# Designing a minibinder for a biotin carboxyl carrier protein

The target is the biotin carboxyl carrier protein of acetyl-CoA carboxylase from Verrucomicrobiota.

Target sequence: MKKNGLSVFEIEKEGFRLKIQRAVPDQTTASAPPAAPSSPKAAAIAAEPTRTPREAAETKPLLKDIVSPMVGTFYRAGSPEAGPFVDVGKTVNEDSVVCIIEAMKVMNEIKAETNGVIAEVVAENGKPVQFGQVLFRVR

Starting binder: DKELIKKYAEEIAEIVMERFREAIKRGDVETAEKIHLFAYRVFTEFVDKADDEELMKKLNKVYNYMGNSILKLKRKLAQ

Predicted complex (target, then binder):
Amino acid sequence: MKKNGLSVFEIEKEGFRLKIQRAVPDQTTASAPPAAPSSPKAAAIAAEPTRTPREAAETKPLLKDIVSPMVGTFYRAGSPEAGPFVDVGKTVNEDSVVCIIEAMKVMNEIKAETNGVIAEVVAENGKPVQFGQVLFRVR
Amino acid sequence: DKELIKKYAEEIAEIVMERFREAIKRGDVETAEKIHLFAYRVFTEFVDKADDEELMKKLNKVYNYMGNSILKLKRKLAQ
């Protein structure tokens, strides 16, 4: 009865029929136990100066993330001969190109969409990335 | 028949875009993301089957637009 979630695009055209099977549960959702039980709310960690040094890798909440707008393969440069668009220490602005994501055999230039200095390159060159995956951190 | 596949892909892209724009207009990030993922899967299939450079560019353009639109919407909602 409630098969909404809807989004099954049942597209029917004359002589053509596309079947997109999806796991039904539009309710969806529900399904999940968010497979990842981690719930490291930023809040929880955010302000704990006490946690301190032992966790030197701790990233302060002041960092901003540049995330992928698409599923694809991450590349740091537009061509093998070119150096990477950015590296740690480079200043970027909203229109700065920071990487390429190849999707559907097309190379897409990804812009930083924020201002600051690249603090970390999180994604790995030549590896696949998902929509919303962090590619870089900017301070 | 590659020509039929190309025509089909273009029609589906139009339908997908219509639904996507509706989700964006009402601020429905979750639905927009579902449509975006669906578009990736379906467009990749069409690109592989049609092996047509013009179709590849067209579908990628649509897909890229969708991702950027979602990120823009998310930034607005985070304000």

However plausible they look, the structures and binding effects described here are all computed, not measured.

## Helix 2 and the target contacts of helix 3

What does K49A do to the binder? K49, on helix 2, has no stable contact with the target. The swap is predicted to be neutral. The binder shifts, but A49 makes no contact either, so the starting design remains the reference, the best design so far.

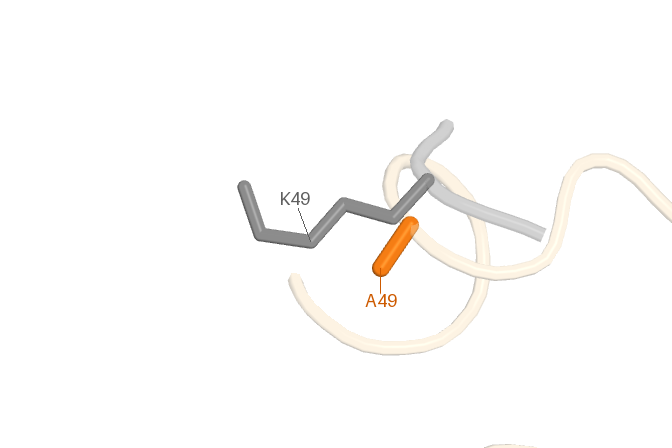
K49A, with no target residue near enough to draw; close-ups show old side chains in gray, new ones in orange and target residues in blue. These views use one predicted model apiece and draw its polar contacts as dashes; the description keeps to bonds found in a majority of the models.

How does L71E fare? L71, on helix 3, rests against the target's V67, P69 and F131. This variant is a far poorer predicted binder. No reliable bound arrangement emerges, probably because a charged carboxylate is costly to bury against that nonpolar patch.

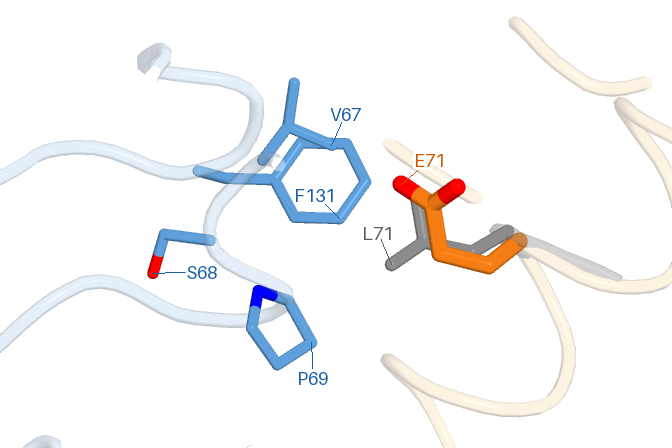
L71E laid onto the earlier pose, with target V67, S68, P69 and F131.

What happens with N60Y? N60, also on helix 3, lies against target V106 and hydrogen-bonds to target N108. The swap is expected to hurt. The model cannot place the variant confidently; a bulky ring may not fit where a small amide supplies a hydrogen bond.

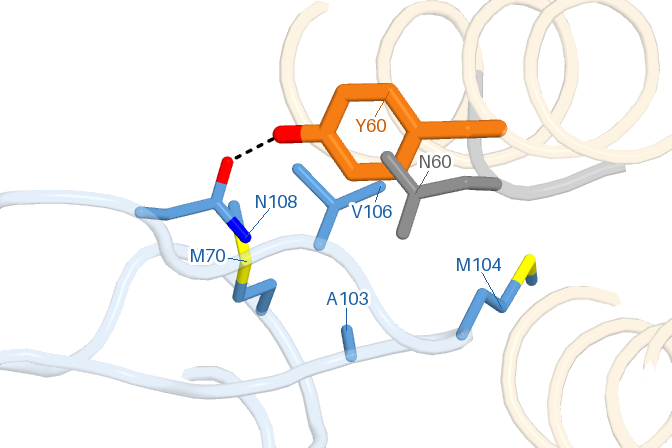
N60Y beside target M70, A103, M104, V106 and N108.

What about F38W/L71E/R75M? F38, on helix 2, has no lasting target contact, L71 covers the nonpolar patch, and R75, on helix 3, forms a salt bridge with target E113. The combination is predicted to be strongly deleterious. Its placement is uncertain, and since L71E alone causes a large predicted loss, little can be learned about the other swaps.

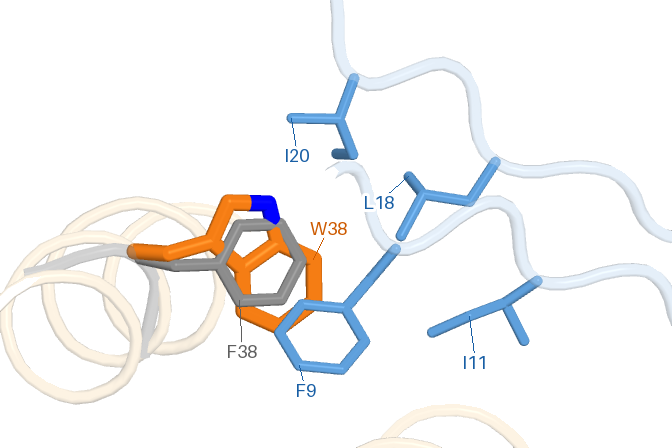
F38W laid onto the earlier pose, with target F9, I11, L18 and I20.

## Helix 1 and the surface around target P69

Does E11W/R19V change anything? Both positions are on helix 1, and neither holds a contact with the target. The pair is predicted to be harmless, and the reference stays. The new side chains also remain unengaged. Elsewhere, binder M56 gains contact with target V106, while binder R75 loses its salt bridge to target E113.

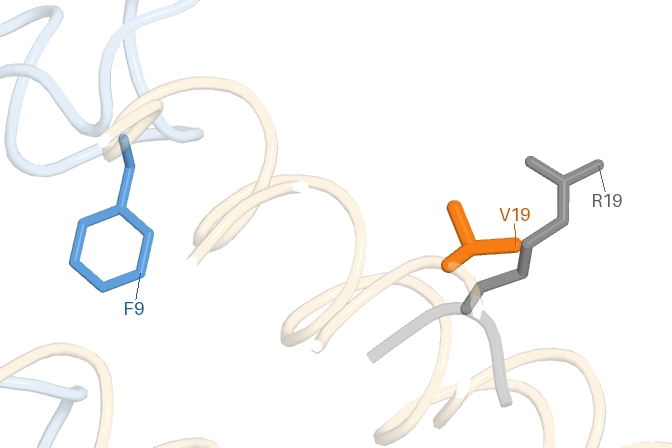
R19V with target F9.

How does N64H/N68I compare? On helix 3, N64 sits against target M70, and N68 only grazes target P69. This variant is predicted to bind far more tightly and becomes the reference. In a shifted pose, H64 contacts target P69 and M70 and hydrogen-bonds to target N108, while I68 settles onto P69. A ring and a branched hydrocarbon probably cover this nonpolar loop better than small amides do, though neither swap can be credited separately.

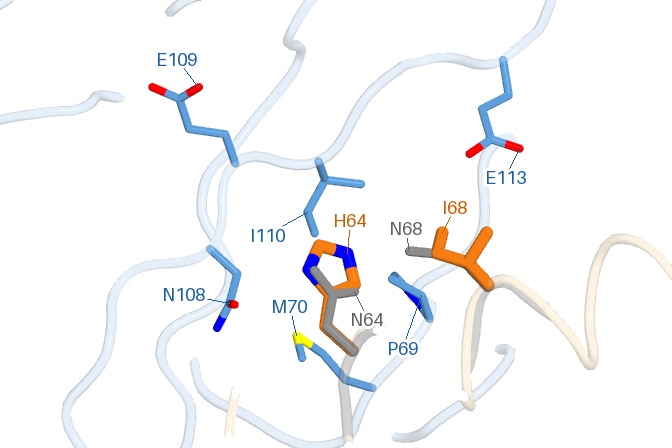
N64H/N68I, with the old binder laid onto the new pose, near target P69, M70 and N108.

What follows from H36Y/L71V? H36, on helix 2, leans on target F131, which L71 also touches along with target V67 and P69. The result is a much poorer predicted binder. Y36 keeps F131 and adds a hydrogen bond to the P69 backbone, but V71 no longer reaches P69. As the binder moves, its E33 leaves F131 and its N60 loses the reference's hydrogen bond to the backbone of target A103. Valine may be too short, although tyrosine could share the blame.

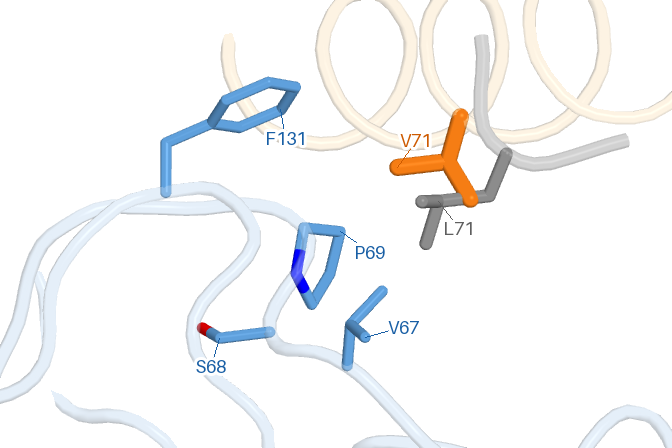
L71V with target V67, S68, P69 and F131.

What is the effect of E33W/H64W? E33, on helix 2, lies against target F131, while H64 touches target P69 and M70 and hydrogen-bonds to N108. The pair is expected to hurt badly. The pose changes: W33 contacts target I45 and F131, but W64 retains only M70. Tryptophan may be too large to sit as histidine does, though the effects of the swaps are not separated.

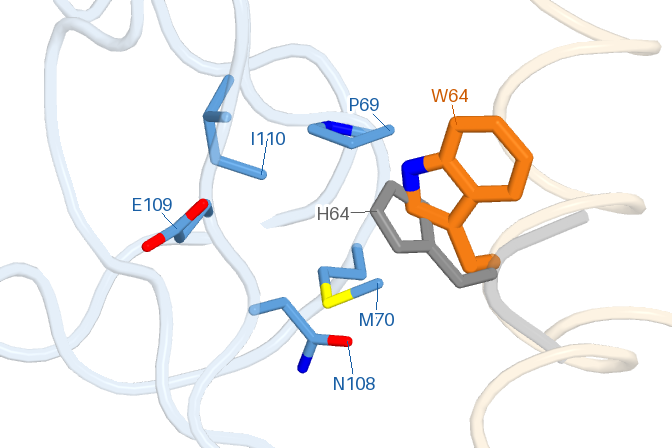
H64W among target P69, M70, N108, E109 and I110.

How does Y8W/N60F/G67I turn out? Y8, on helix 1, brushes target S7 in the current reference. N60 contacts target V106 and hydrogen-bonds to N108 and the A103 backbone, while binder G67, on helix 3, skims target P69 and F131. The variant is predicted to bind far more weakly. It has no dependable pose. As with N60Y, an aromatic ring at position 60 is a suspect, but isoleucine could also crowd the space that glycine leaves.

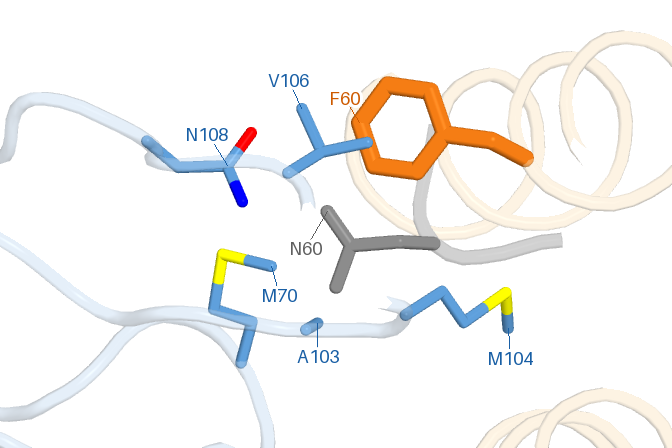
N60F beside target M70, A103, M104, V106 and N108.

## Around target V106 and E113

What does K57Y do? K57, on helix 3, makes only glancing contact with target V106. The swap is predicted to be helpful and is carried forward. The binder shifts and Y57 lies against V106, suggesting that a flat ring covers the valine better than a flexible, charged lysine does.

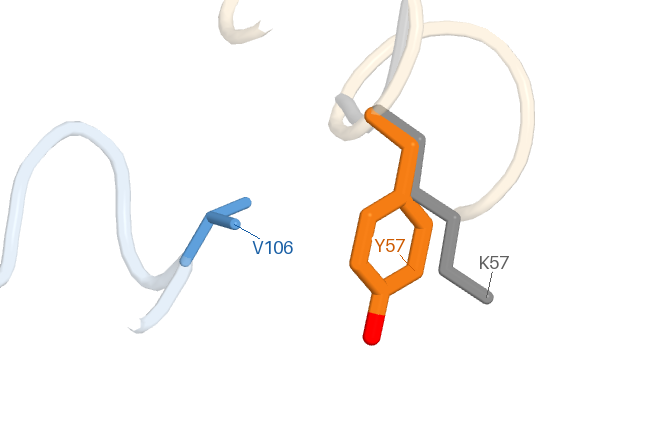
K57Y and target V106, with the old binder laid onto the new pose.

And I12V/I35L/K72R? I12, on helix 1, lightly touches target L18 and I20; I35, on helix 2, has no regular contact; and K72, on helix 3, just reaches target E113. This variant is a better predicted binder and becomes the reference. R72 forms a salt bridge with E113, while V12 and L35 make no stable contact. The pose shifts, and binder F38 loses a contact with target L18. Arginine's long reach and broad charged group offer a plausible explanation, but no variant isolates that swap.

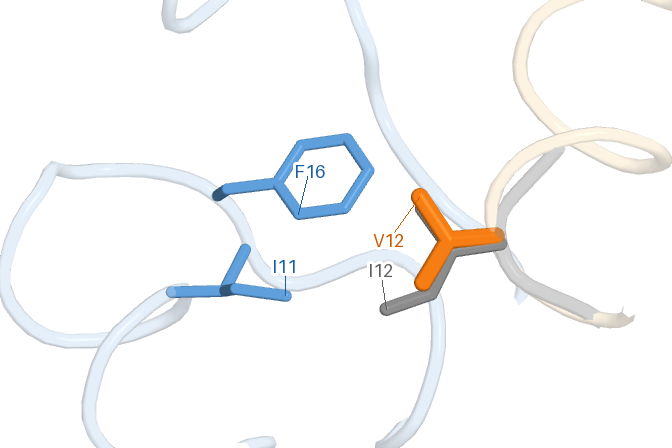
I12V near target I11 and F16, with the old binder laid onto the new pose.

## The periphery and the target loops at P69 and M104

Does E54R matter? E54, on helix 3, has no persistent target contact. Reversing its charge is predicted to be neutral, and the swap is not kept. R54 finds no partner either, although the binder shifts and its F38 regains target L18.

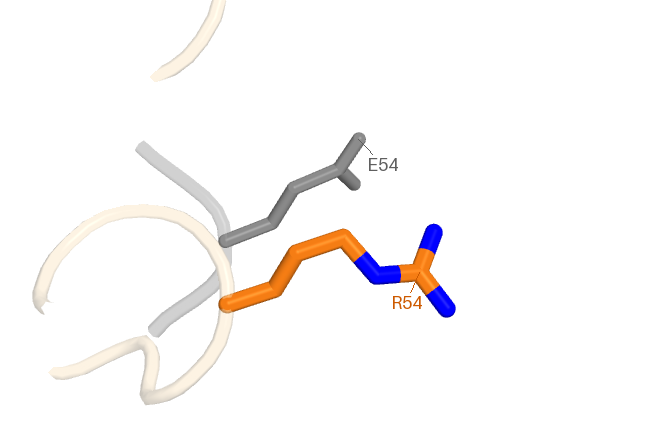
E54R, with no target residue near enough to draw.

What comes of V42A? V42, on helix 2, does not consistently touch the target. Predicted binding is essentially unchanged, so the reference stands. The pose moves, but A42 is likewise unengaged, and the lost methyl groups apparently contribute little to the interface.

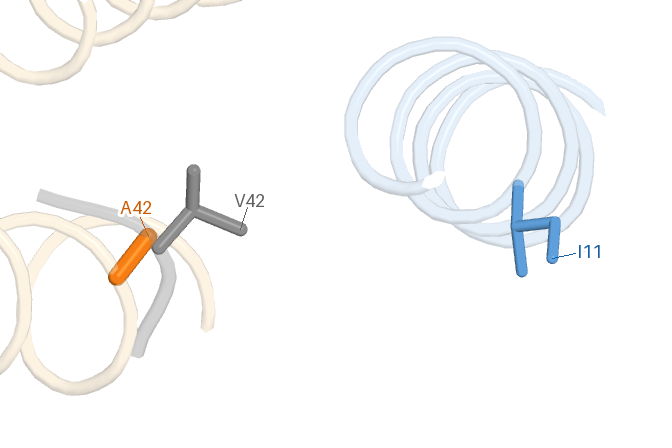
V42A with target I11.

How does K34R fare? K34, also on helix 2, lacks a stable target contact. The swap is predicted to be harmless but is not adopted. Despite a shift in pose, R34 gains no contact, which suggests that arginine offers little without a partner.

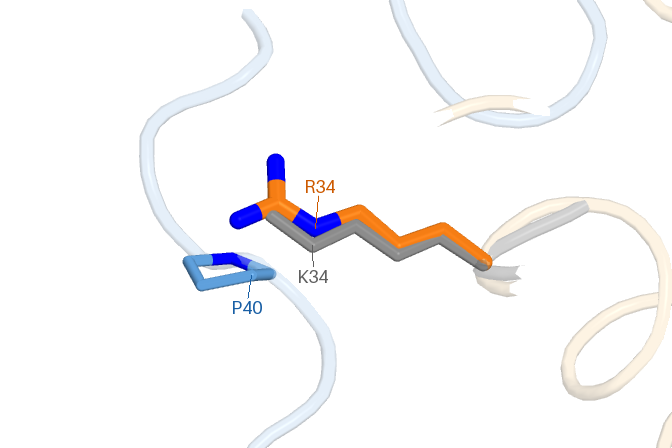
K34R and target P40, with the old binder laid onto the new pose.

What happens with L4I/E45K/G67T? Neither L4, on helix 1, nor E45, on helix 2, holds a target contact, while G67 lies just within reach of target P69 and F131. The combination is predicted to be highly deleterious. No trustworthy pose results. Both variants that put a branched side chain at binder position 67 fare badly, hinting that glycine allows a close approach, though each carries other swaps.

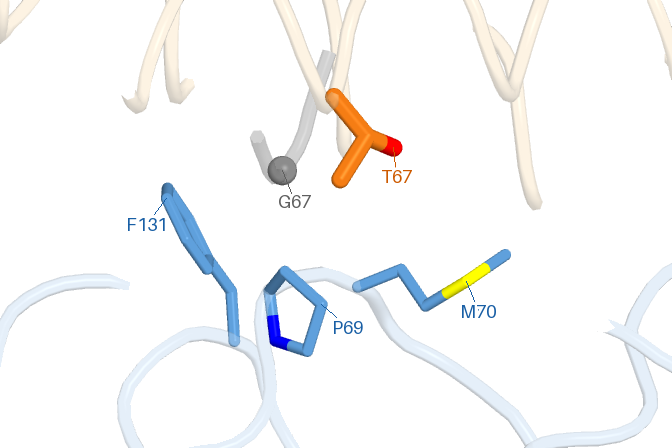
G67T beside target P69, M70 and F131.

What about D1F/T44W/M56Q? D1, at the binder's N-terminus, has no firm contact; T44, on helix 2, grazes target M104; and M56, on helix 3, rests on target K105 and V106. The variant is predicted to bind much more weakly. In the altered pose, F1 stays unengaged and W44 presses against M104 and K105, while Q56 only brushes M104, K105 and V106. Losing methionine's nonpolar packing may be the cause, or tryptophan may push the binder out of position.

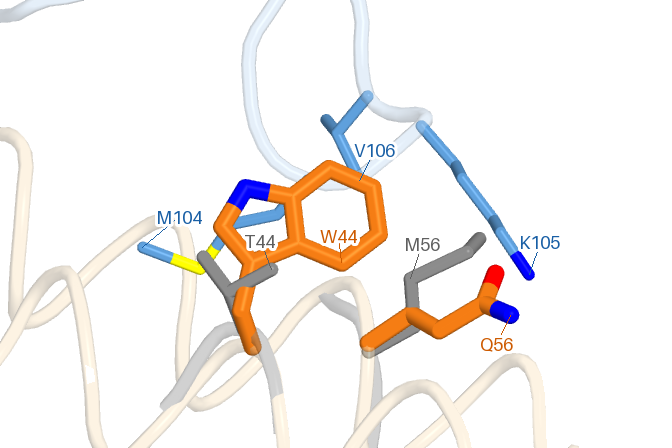
M56Q and T44W at target M104, K105 and V106, with the old binder laid onto the new pose.

What does K34R/K49A do? Neither of these helix 2 lysines has a lasting target contact. Together the swaps are predicted to be neutral, as each is alone, and they are not kept. The binder shifts, but neither new residue engages the target.

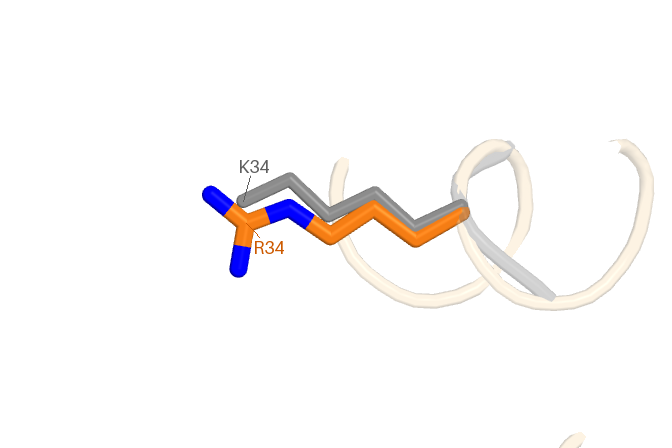
K34R, with the old binder laid onto the new pose and no target residue near enough to draw.

## What this target wants

The best design carries I12V/I35L/K57Y/N64H/N68I/K72R. It is a far better predicted binder than the start, and its interface is modelled with confidence.

Final binder: DKELIKKYAEEVAEIVMERFREAIKRGDVETAEKLHLFAYRVFTEFVDKADDEELMYKLNKVYHYMGISILRLKRKLAQ

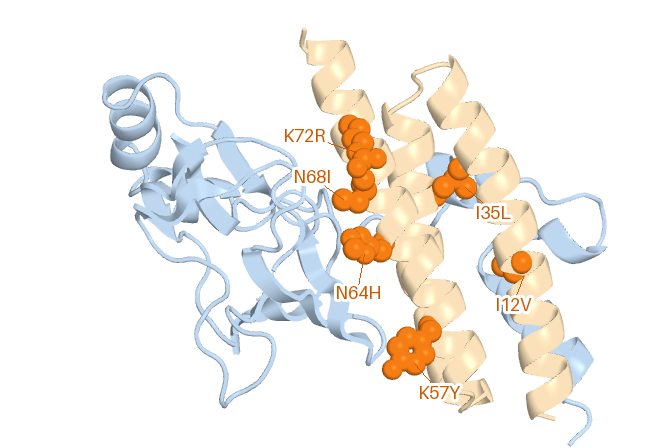
The final complex, with the target in pale blue, the binder in pale orange and side chains that differ from the start as orange spheres.

The predictions favor a binder whose helix 3 covers the target's nonpolar surface closely. That means leucine at binder position 71 against target V67, P69 and F131, and the pairing of H64 and I68 over target P69, with H64 also on M70. Binder M56 and Y57 cover target V106. Binder Y63, never varied, lies on target M70 and M104 and hydrogen-bonds to the V71 backbone, and binder I70 adds contact with target F131.

Polar side chains appear to suit places where they have partners. Binder N60 hydrogen-bonds to target N108 and the A103 backbone, R72 and R75 pair with target E113, and D48 pairs with target K105. Helix 2 completes the interface, with binder E33 and H36 on target F131, F38 on F16, Y40 on V71 and F43 on M104.

The predictions argue most directly against glutamate at binder position 71 and an aromatic ring at 60. Evidence from combined swaps also cautions against shortening L71, replacing G67 with a branched residue, making M56 polar, or putting larger rings at 33, 36, 44 or 64. The swaps tried at binder positions 11, 19, 34, 42, 49 and 54, which lack stable target contacts, make little predicted difference.